# A nanobody at the surface of a cupin

The starting design was a 120-residue nanobody that lay against a cupin through its CDR loops and part of its framework.

Target sequence: MAPRSESITGKSFDSPDETRRPFEKGRIDVITVGGLTFYRETLEPGWRWSEHVKPVVGGESCQRFHVKIFLAGRQRIRMDDGTEMEFGPGDVAIMHPGHDAWVVGEEPNVLIELADAVKQQG

Starting design: EVQLVESGGGLVKPGGSLRLSCAASGFTLDGRDSAWFRQAPGKEREFVSAIYYDDRTEYADSVKGRFTISRDNAKNSLYLQMNSLRAEDTAVYYCAASKERFSSDFYDYWGQGTLVTVSS

Predicted complex (target, then binder):
Amino acid sequence: MAPRSESITGKSFDSPDETRRPFEKGRIDVITVGGLTFYRETLEPGWRWSEHVKPVVGGESCQRFHVKIFLAGRQRIRMDDGTEMEFGPGDVAIMHPGHDAWVVGEEPNVLIELADAVKQQG
Amino acid sequence: EVQLVESGGGLVKPGGSLRLSCAASGFTLDGRDSAWFRQAPGKEREFVSAIYYDDRTEYADSVKGRFTISRDNAKNSLYLQMNSLRAEDTAVYYCAASKERFSSDFYDYWGQGTLVTVSS
């Protein structure tokens, strides 16, 4: 059986396809590789969804589904029901709609998100 | 080519109603977050209403009970029904939509806006 024209493919977030600054205190590097889109988010100390993202996108709380892989710094998440968790380097979080989030401490928070995680099927 | 085109703006007296439309082309609104924003002269753009990928809706406090957002996937269009209009609702209204279903809480696509003037 003949292989596909690309048996292995990859990209680096250090040479991203696009960099966005959609809200204050945040930068998002975007790569699309193998038909899959990934984000690397770099969030400054003091970043909080309800302060910096809500004015741009609206809503009482974040209504997005997230799969986050944390690389540096720390982020705390509060769900609408009051449940809270904090994540740091090496942690993986799945966050359902209805939450607020903020950077903890004085270091930038760096994380990777899977842009289409729910659409993927094994 | 991706486009959002608003229509339905105009001049209306206080207490009146308008229905804004936003036609999307080059992508589908189904399964994506969509929203209306507005910008009055000399002010920052402000959130008005959103309808999320799962059809839940949100409204700014200033418009709750007066405005209704809806999406018609068959027409690939977003709507804003505005009732009981007040002078402070005077603004350019913008339609917005996210490019990805799981994006980092931002809207990629924006229309050019439609002017609503509420005046006696």

Numbering runs sequentially along each chain and follows no antibody scheme. All structures and outcomes here came from computational prediction, with no laboratory measurement behind them.

CDR3 supplied much of the interface. Its F106 rested on target R20, P22 and I28, Y107 lay against target V57, and D108 formed a salt bridge with target R20. In CDR1, D33 paired with target R64, while Y52 and R56 of CDR2 met target Q63. Framework residues F37 and F47 covered the target stretch from V56 to G59.

Each design was made from the running best, initially the starting design, and compared with it. Substitutions were carried forward only where stated.

## Y107D

Y107D made a far poorer predicted binder. The tyrosine had covered target V57, and with aspartate no reliable complex emerged. A short, charged side chain was probably a poor replacement for a ring against this nonpolar helical surface.

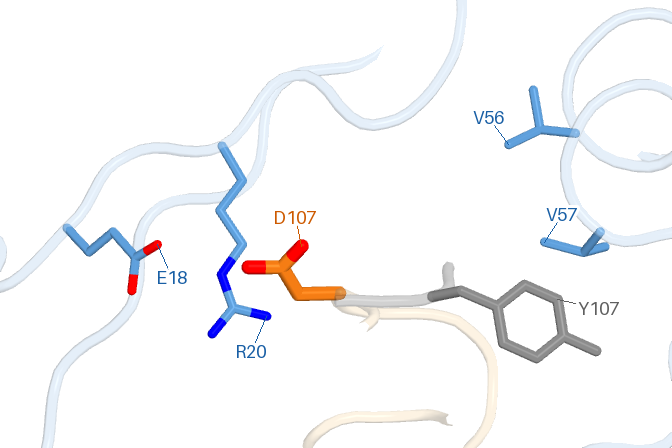
Y107D overlaid on the earlier pose near target E18, R20, V56 and V57, with the old side chain gray, the new one orange and target residues blue. Throughout, dashed lines are the polar contacts of just the one model drawn; the description keeps to bonds found in a majority of the models.

## Y52Q + Y107M

With Y52Q + Y107M, predicted binding was greatly reduced. Flexible side chains replaced the rings lying against target Q63 and V57, and the nanobody's placement became uncertain. Methionine preserved nonpolar character, so shape may have mattered, but either substitution could have caused the loss.

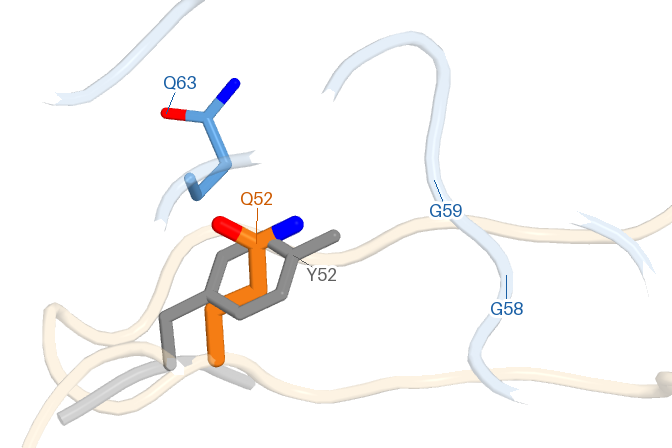
Y52Q beside target G58, G59 and Q63.

## F102G + S104G

F102G + S104G gave a better predicted binder and became the running best. F102 had leaned on target A115 and shared a backbone hydrogen bond with it, whereas G102 only grazed target F65 and V118. Position 104 exchanged hydrogen bonds to target E41 and E113 for a backbone bond to target R64.

Between the glycines, binder S103 gained hydrogen bonds to the target backbone at L114 and A115, although binder D105 lost contact with target W49. Glycine's small size and flexibility may have let the loop settle more closely, but neither substitution was tested alone.

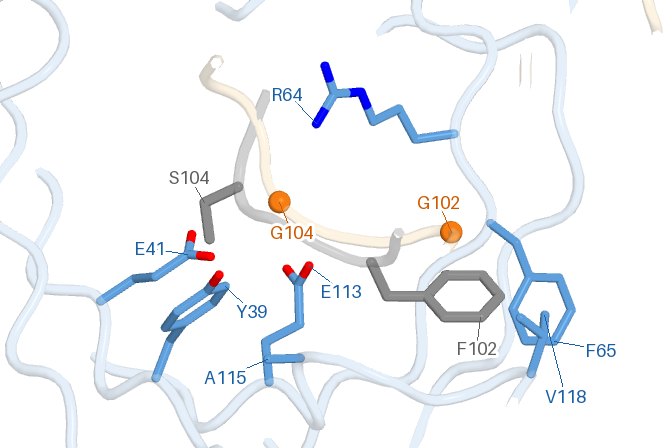
F102G + S104G among target E41, R64, F65, E113, A115 and V118.

## R56T

Predicted binding was sharply reduced by R56T. Arginine had hydrogen-bonded to the side chain and backbone of target Q63 while resting on target P97. The threonine design had no dependable docking arrangement, plausibly because its short side chain could not span that distance.

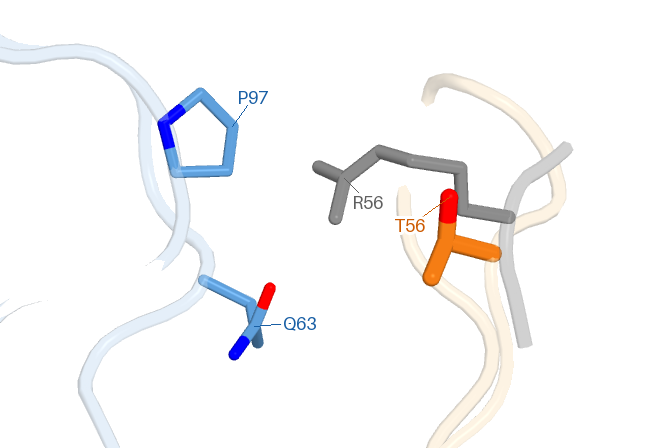
R56T with target Q63 and P97.

## G104A + Y107T

The G104A + Y107T design was a much poorer predicted binder. Previously, the backbone of G104 had bonded to target R64 and Y107 had covered target V57; the new contacts could not be assigned reliably. Alanine may have crowded the loop, or threonine may have offered too little nonpolar surface.

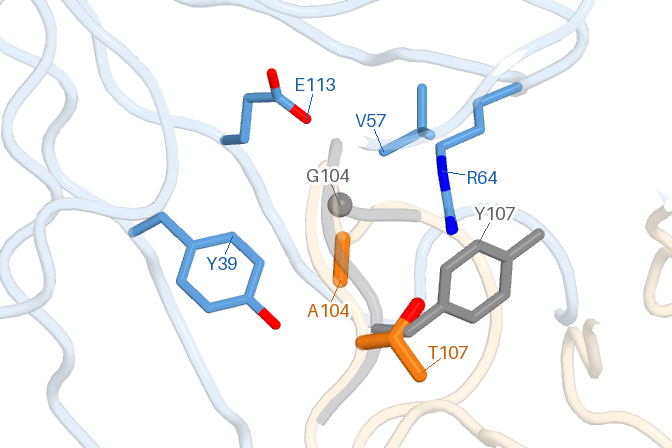
G104A + Y107T near target Y39, V57, R64 and E113.

## F106Y

F106Y reduced predicted binding. The ring stayed against target R20, P22 and I28 and gained a hydrogen bond to R20, but the residue lost its contact with target Y39 and its backbone bond to target R64. Binder E100 left target A115, and both it and binder K99 formed new salt bridges. Accommodating the hydroxyl apparently disturbed the loop more than these polar gains repaid.

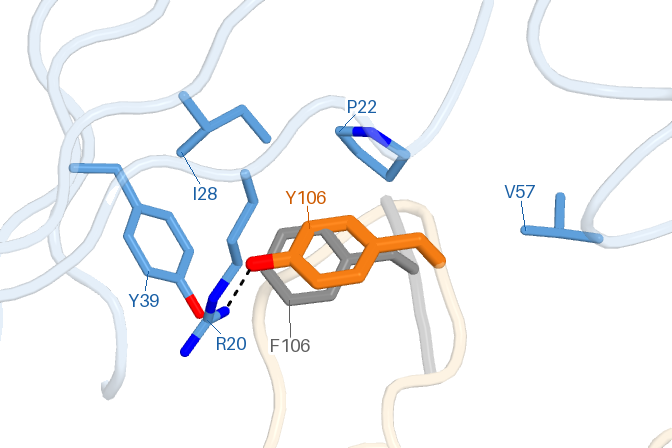
F106Y against target R20, P22, I28 and Y39.

## Y52N + G102F

Combining Y52N + G102F produced a far poorer predicted binder. The ring against target Q63 was removed, bulk returned near target F65 and V118, and no clear binding mode remained. Since the starting design had accommodated F102, suspicion fell on Y52N, although phenylalanine might have behaved differently with glycine at 104.

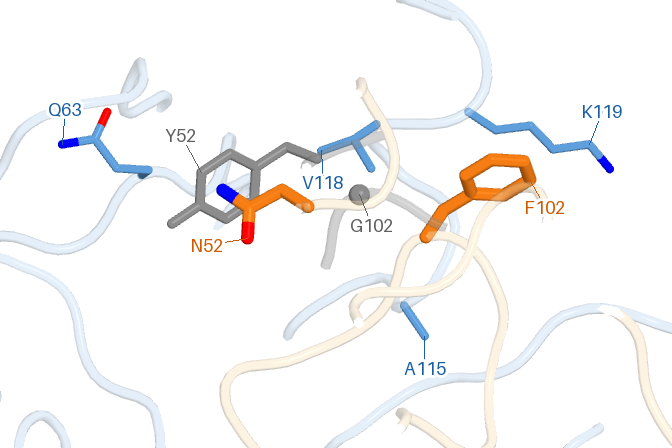
Y52N + G102F with target Q63, A115, V118 and K119.

## E100Y + D105M

E100Y + D105M left predicted binding essentially unchanged. E100 had contacted target T37 and A115, close to the like charge of D116; Y100 lay on target V30 and T37 and hydrogen-bonded to E18. M105 met target I28 and Y39, replacing an acid near target E41 and E113. The nanobody shifted, however, and CDR2 lost hydrogen bonds to target Q63 and E60, perhaps cancelling any relief from repulsion.

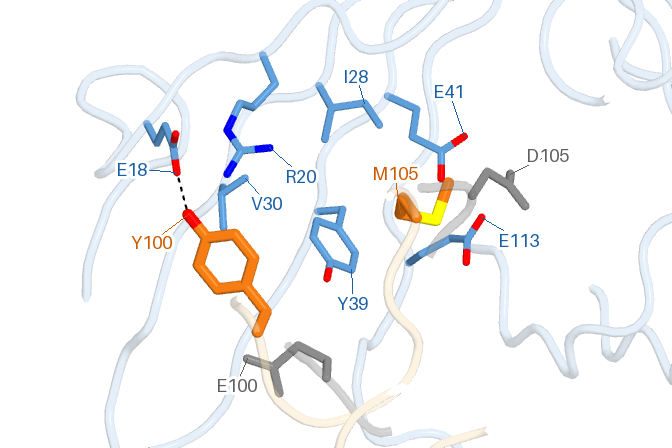
E100Y + D105M among target E18, I28, V30, Y39, E41 and E113.

## E100Y

On its own, E100Y gave a comparable predicted binder to the running best. Tyrosine again reached target E18, V30 and T37, and binder D105 gained a salt bridge with target R64, but binder R56 and S103 lost hydrogen bonds. Removing the charge at 100 was evidently insufficient, and the similar result with D105M suggested that methionine had added little.

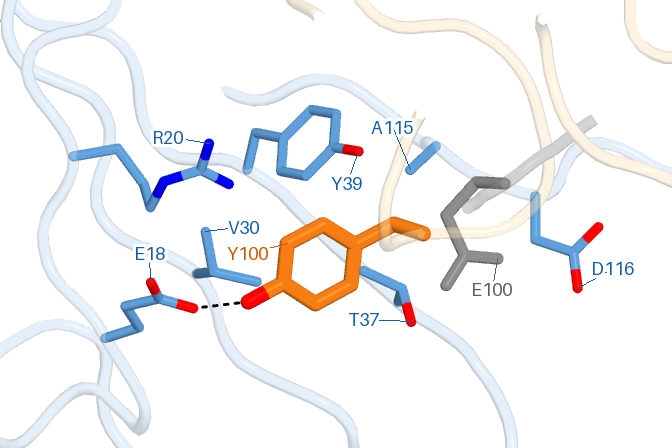
E100Y near target E18, V30, T37, Y39 and D116.

## D33Y + F106E

Predicted binding was heavily reduced with D33Y + F106E. The first substitution removed the salt bridge to target R64, and the second put a carboxylate where a ring had nestled against target P22, I28 and Y39. No trustworthy complex was obtained. Either breaking the ion pair or charging a largely nonpolar contact could have been responsible.

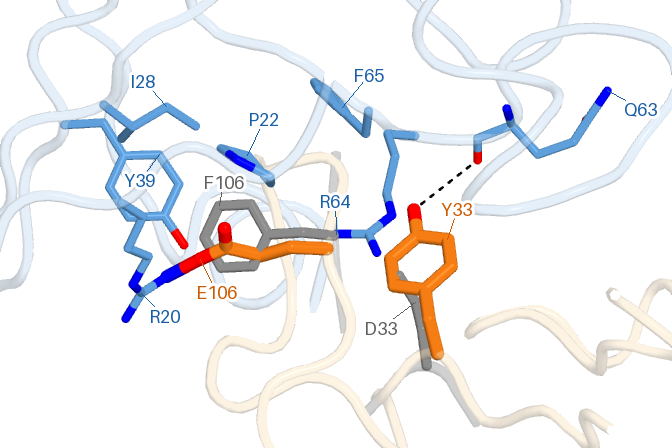
D33Y + F106E with target R20, P22, I28, Y39 and R64.

## G102L + Y107L

G102L + Y107L yielded a much poorer predicted binder. G102 had only brushed the target, Y107 had rested on target V57, and with leucines the nanobody's position was unresolved. L102 may have restricted the loop, while L107, though nonpolar, lacked tyrosine's broad, flat face.

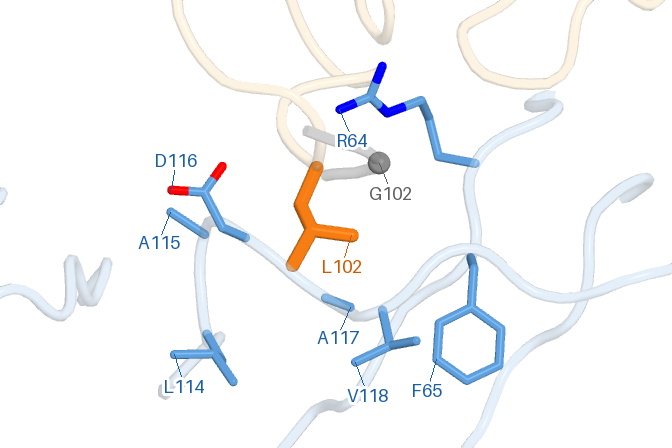
G102L beside target R64, F65 and L114 through V118.

## E100H

E100H improved predicted binding and was carried forward. Histidine kept contact with target T37 and A115 and hydrogen-bonded to target D116, whose charge had opposed the glutamate. The backbone of binder R101 also gained bonds to target D116 and A117. Because tyrosine had removed the same charge without benefit, the gain probably reflected a compact hydrogen-bond donor suited to D116.

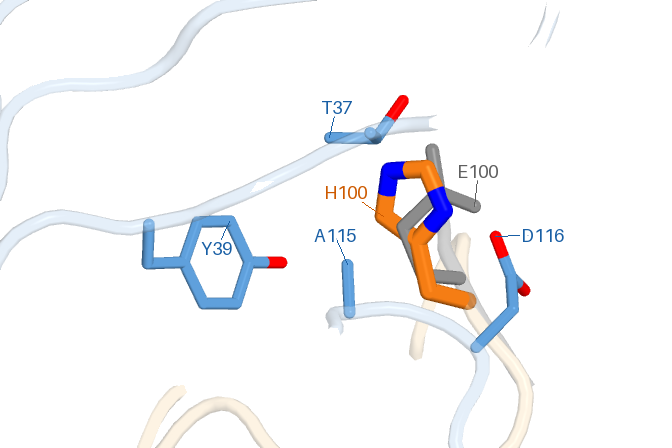
E100H among target T37, Y39, A115 and D116.

## Y53R + E58D

The Y53R + E58D design was a poorer predicted binder. Y53 had occupied a nonpolar patch of target F65, P97 and V118, whereas arginine lay against target R64. The shorter D58 still touched target G59 but lacked glutamate's hydrogen bond to the backbone of target E60. Binder R101 also lost backbone bonds, so several losses may have contributed.

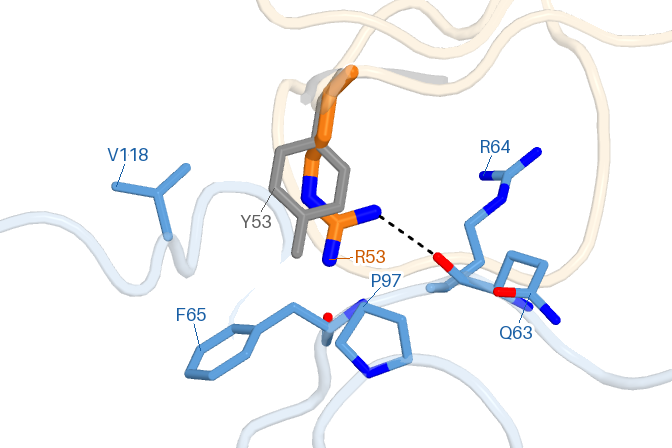
Y53R near target R64, F65, P97 and V118.

## Y52R + F106M

Y52R + F106M strongly reduced predicted binding. Rings were lost from target Q63 and from the patch around target P22 and I28, leaving no convincing bound arrangement. Arginine and methionine probably reproduced those flat contacts poorly, though their separate costs were unknown.

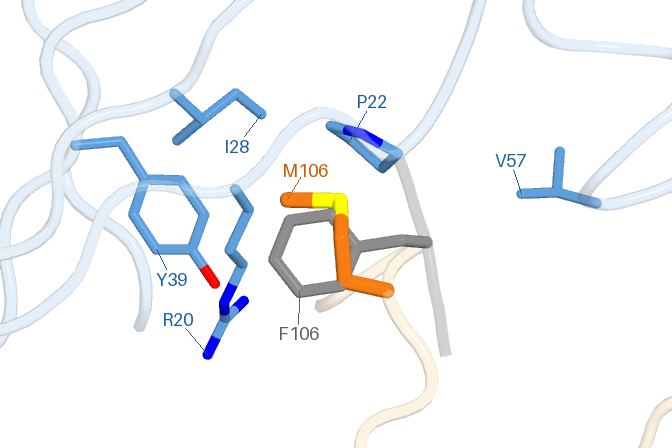
F106M with target R20, P22, I28 and Y39.

## Y52T + Y53I

A far poorer predicted binder resulted from Y52T + Y53I. The adjacent tyrosines had covered target Q63, F65, P97 and V118, and without them the nanobody could not be placed with confidence. Smaller, beta-branched side chains may have lacked the reach or altered the shape of CDR2.

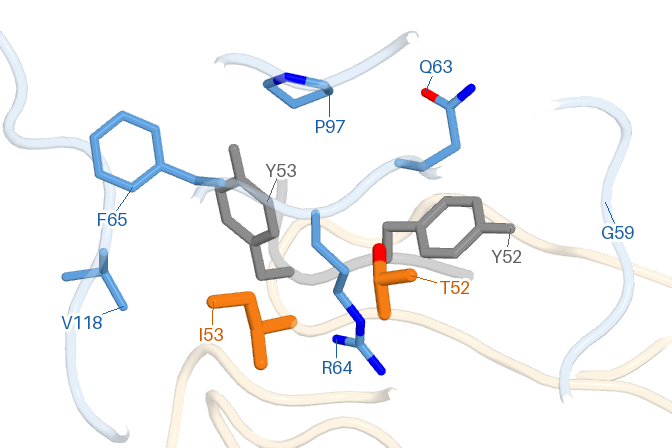
Y52T + Y53I beside target Q63, F65, P97 and V118.

## F106I + Y107D

With F106I + Y107D, predicted binding was greatly reduced. The rings facing target I28 and V57 were both removed, and the resulting interface was too uncertain to read. Y107D had been very damaging alone and could have explained this outcome, so little was learned about isoleucine at 106.

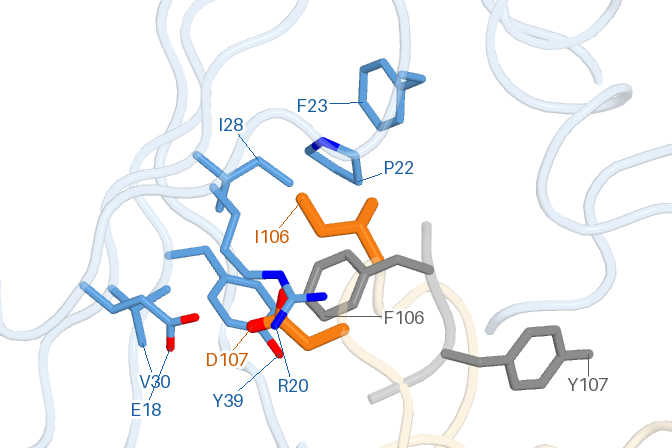
F106I + Y107D overlaid on the earlier pose near target R20, P22, F23, I28 and Y39.

## R32K + Q101 in place of R101

R32K + R101Q made a better predicted binder, which became the running best. Neither residue at 32 touched the target consistently. R101 had made backbone bonds to target D116, A117 and V118 and touched Q120; Q101 concentrated its backbone bonding on D116 and rested on V118. Binder H100 gained a hydrogen bond to target T37, while binder S103 and G104 lost backbone bonds. These mixed changes did not clearly explain the gain or show which substitution produced it.

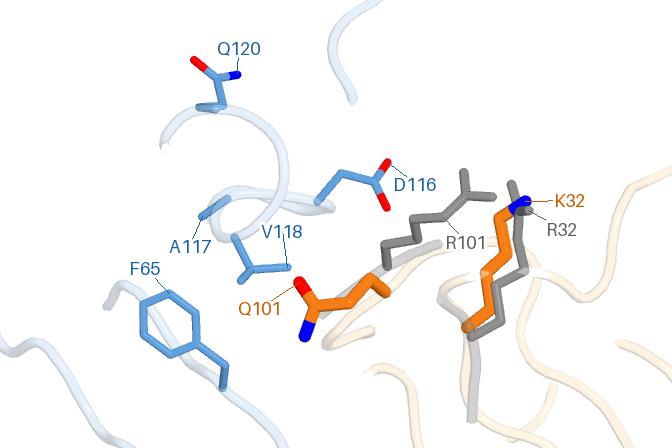
R32K + R101Q with target F65, D116, A117, V118 and Q120.

## H100E + G104S

Restoring the original residues through H100E + G104S gave a much poorer predicted binder. Glutamate kept the hydrogen bond to target T37 but replaced the one to D116 with like-charge proximity. Serine touched target Y39 and bonded to E41 where glycine had made only glancing contact. Renewed repulsion and a less adaptable loop may both have outweighed the added bonding.

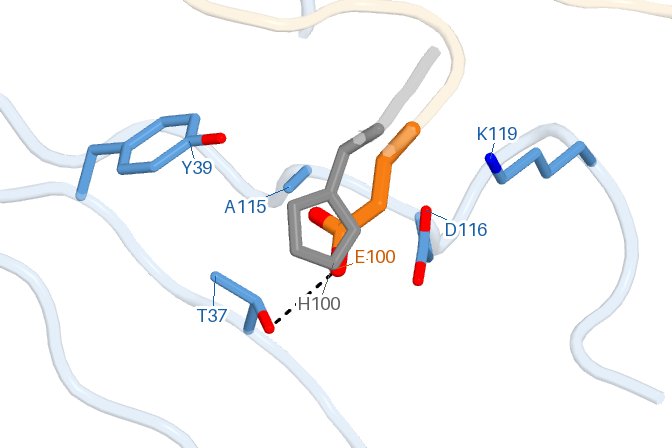
H100E near target T37, Y39, A115 and D116.

## The final design: R32K + E100H + R101Q + F102G + S104G

The best design overall carried these five substitutions and was a far better predicted binder than the start, with a confidently modelled interface.

Final design: EVQLVESGGGLVKPGGSLRLSCAASGFTLDGKDSAWFRQAPGKEREFVSAIYYDDRTEYADSVKGRFTISRDNAKNSLYLQMNSLRAEDTAVYYCAASKHQGSGDFYDYWGQGTLVTVSS

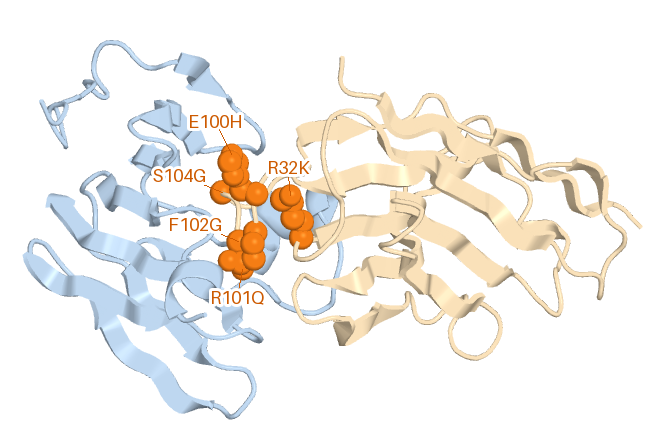
The final complex, with the target pale blue, the binder pale orange and side chains that differ from the start as orange spheres.

## What this target wants from a binder

The predictions favored aromatic side chains at the main packing sites: Y107 on target V57, F106 on target R20, P22, I28 and Y39, Y52 on target Q63, and Y53 on target F65, P97 and V118. Single substitutions supported the choices at 106 and 107, whereas the evidence for 52 and 53 came only from pairs.

Among polar contacts, they favored a long arginine at 56 to reach target Q63 and histidine at 100 to meet target D116. Binder D33 and D108 complemented target R64 and R20, and binder E58 reached the backbone of target E60, though none of these binder acids was tested alone. Within CDR3, glycines at 102 and 104 were favored together, as was glutamine at 101 alongside lysine at 32.

The changes to avoid, as modelled, were an acid at 107, a short side chain at 56, an added hydroxyl at 106 and, less certainly, bulk at the glycines or loss of the CDR2 rings. Extra hydrogen bonds and salt bridges did not reliably improve predicted binding when existing contacts were given up to make them.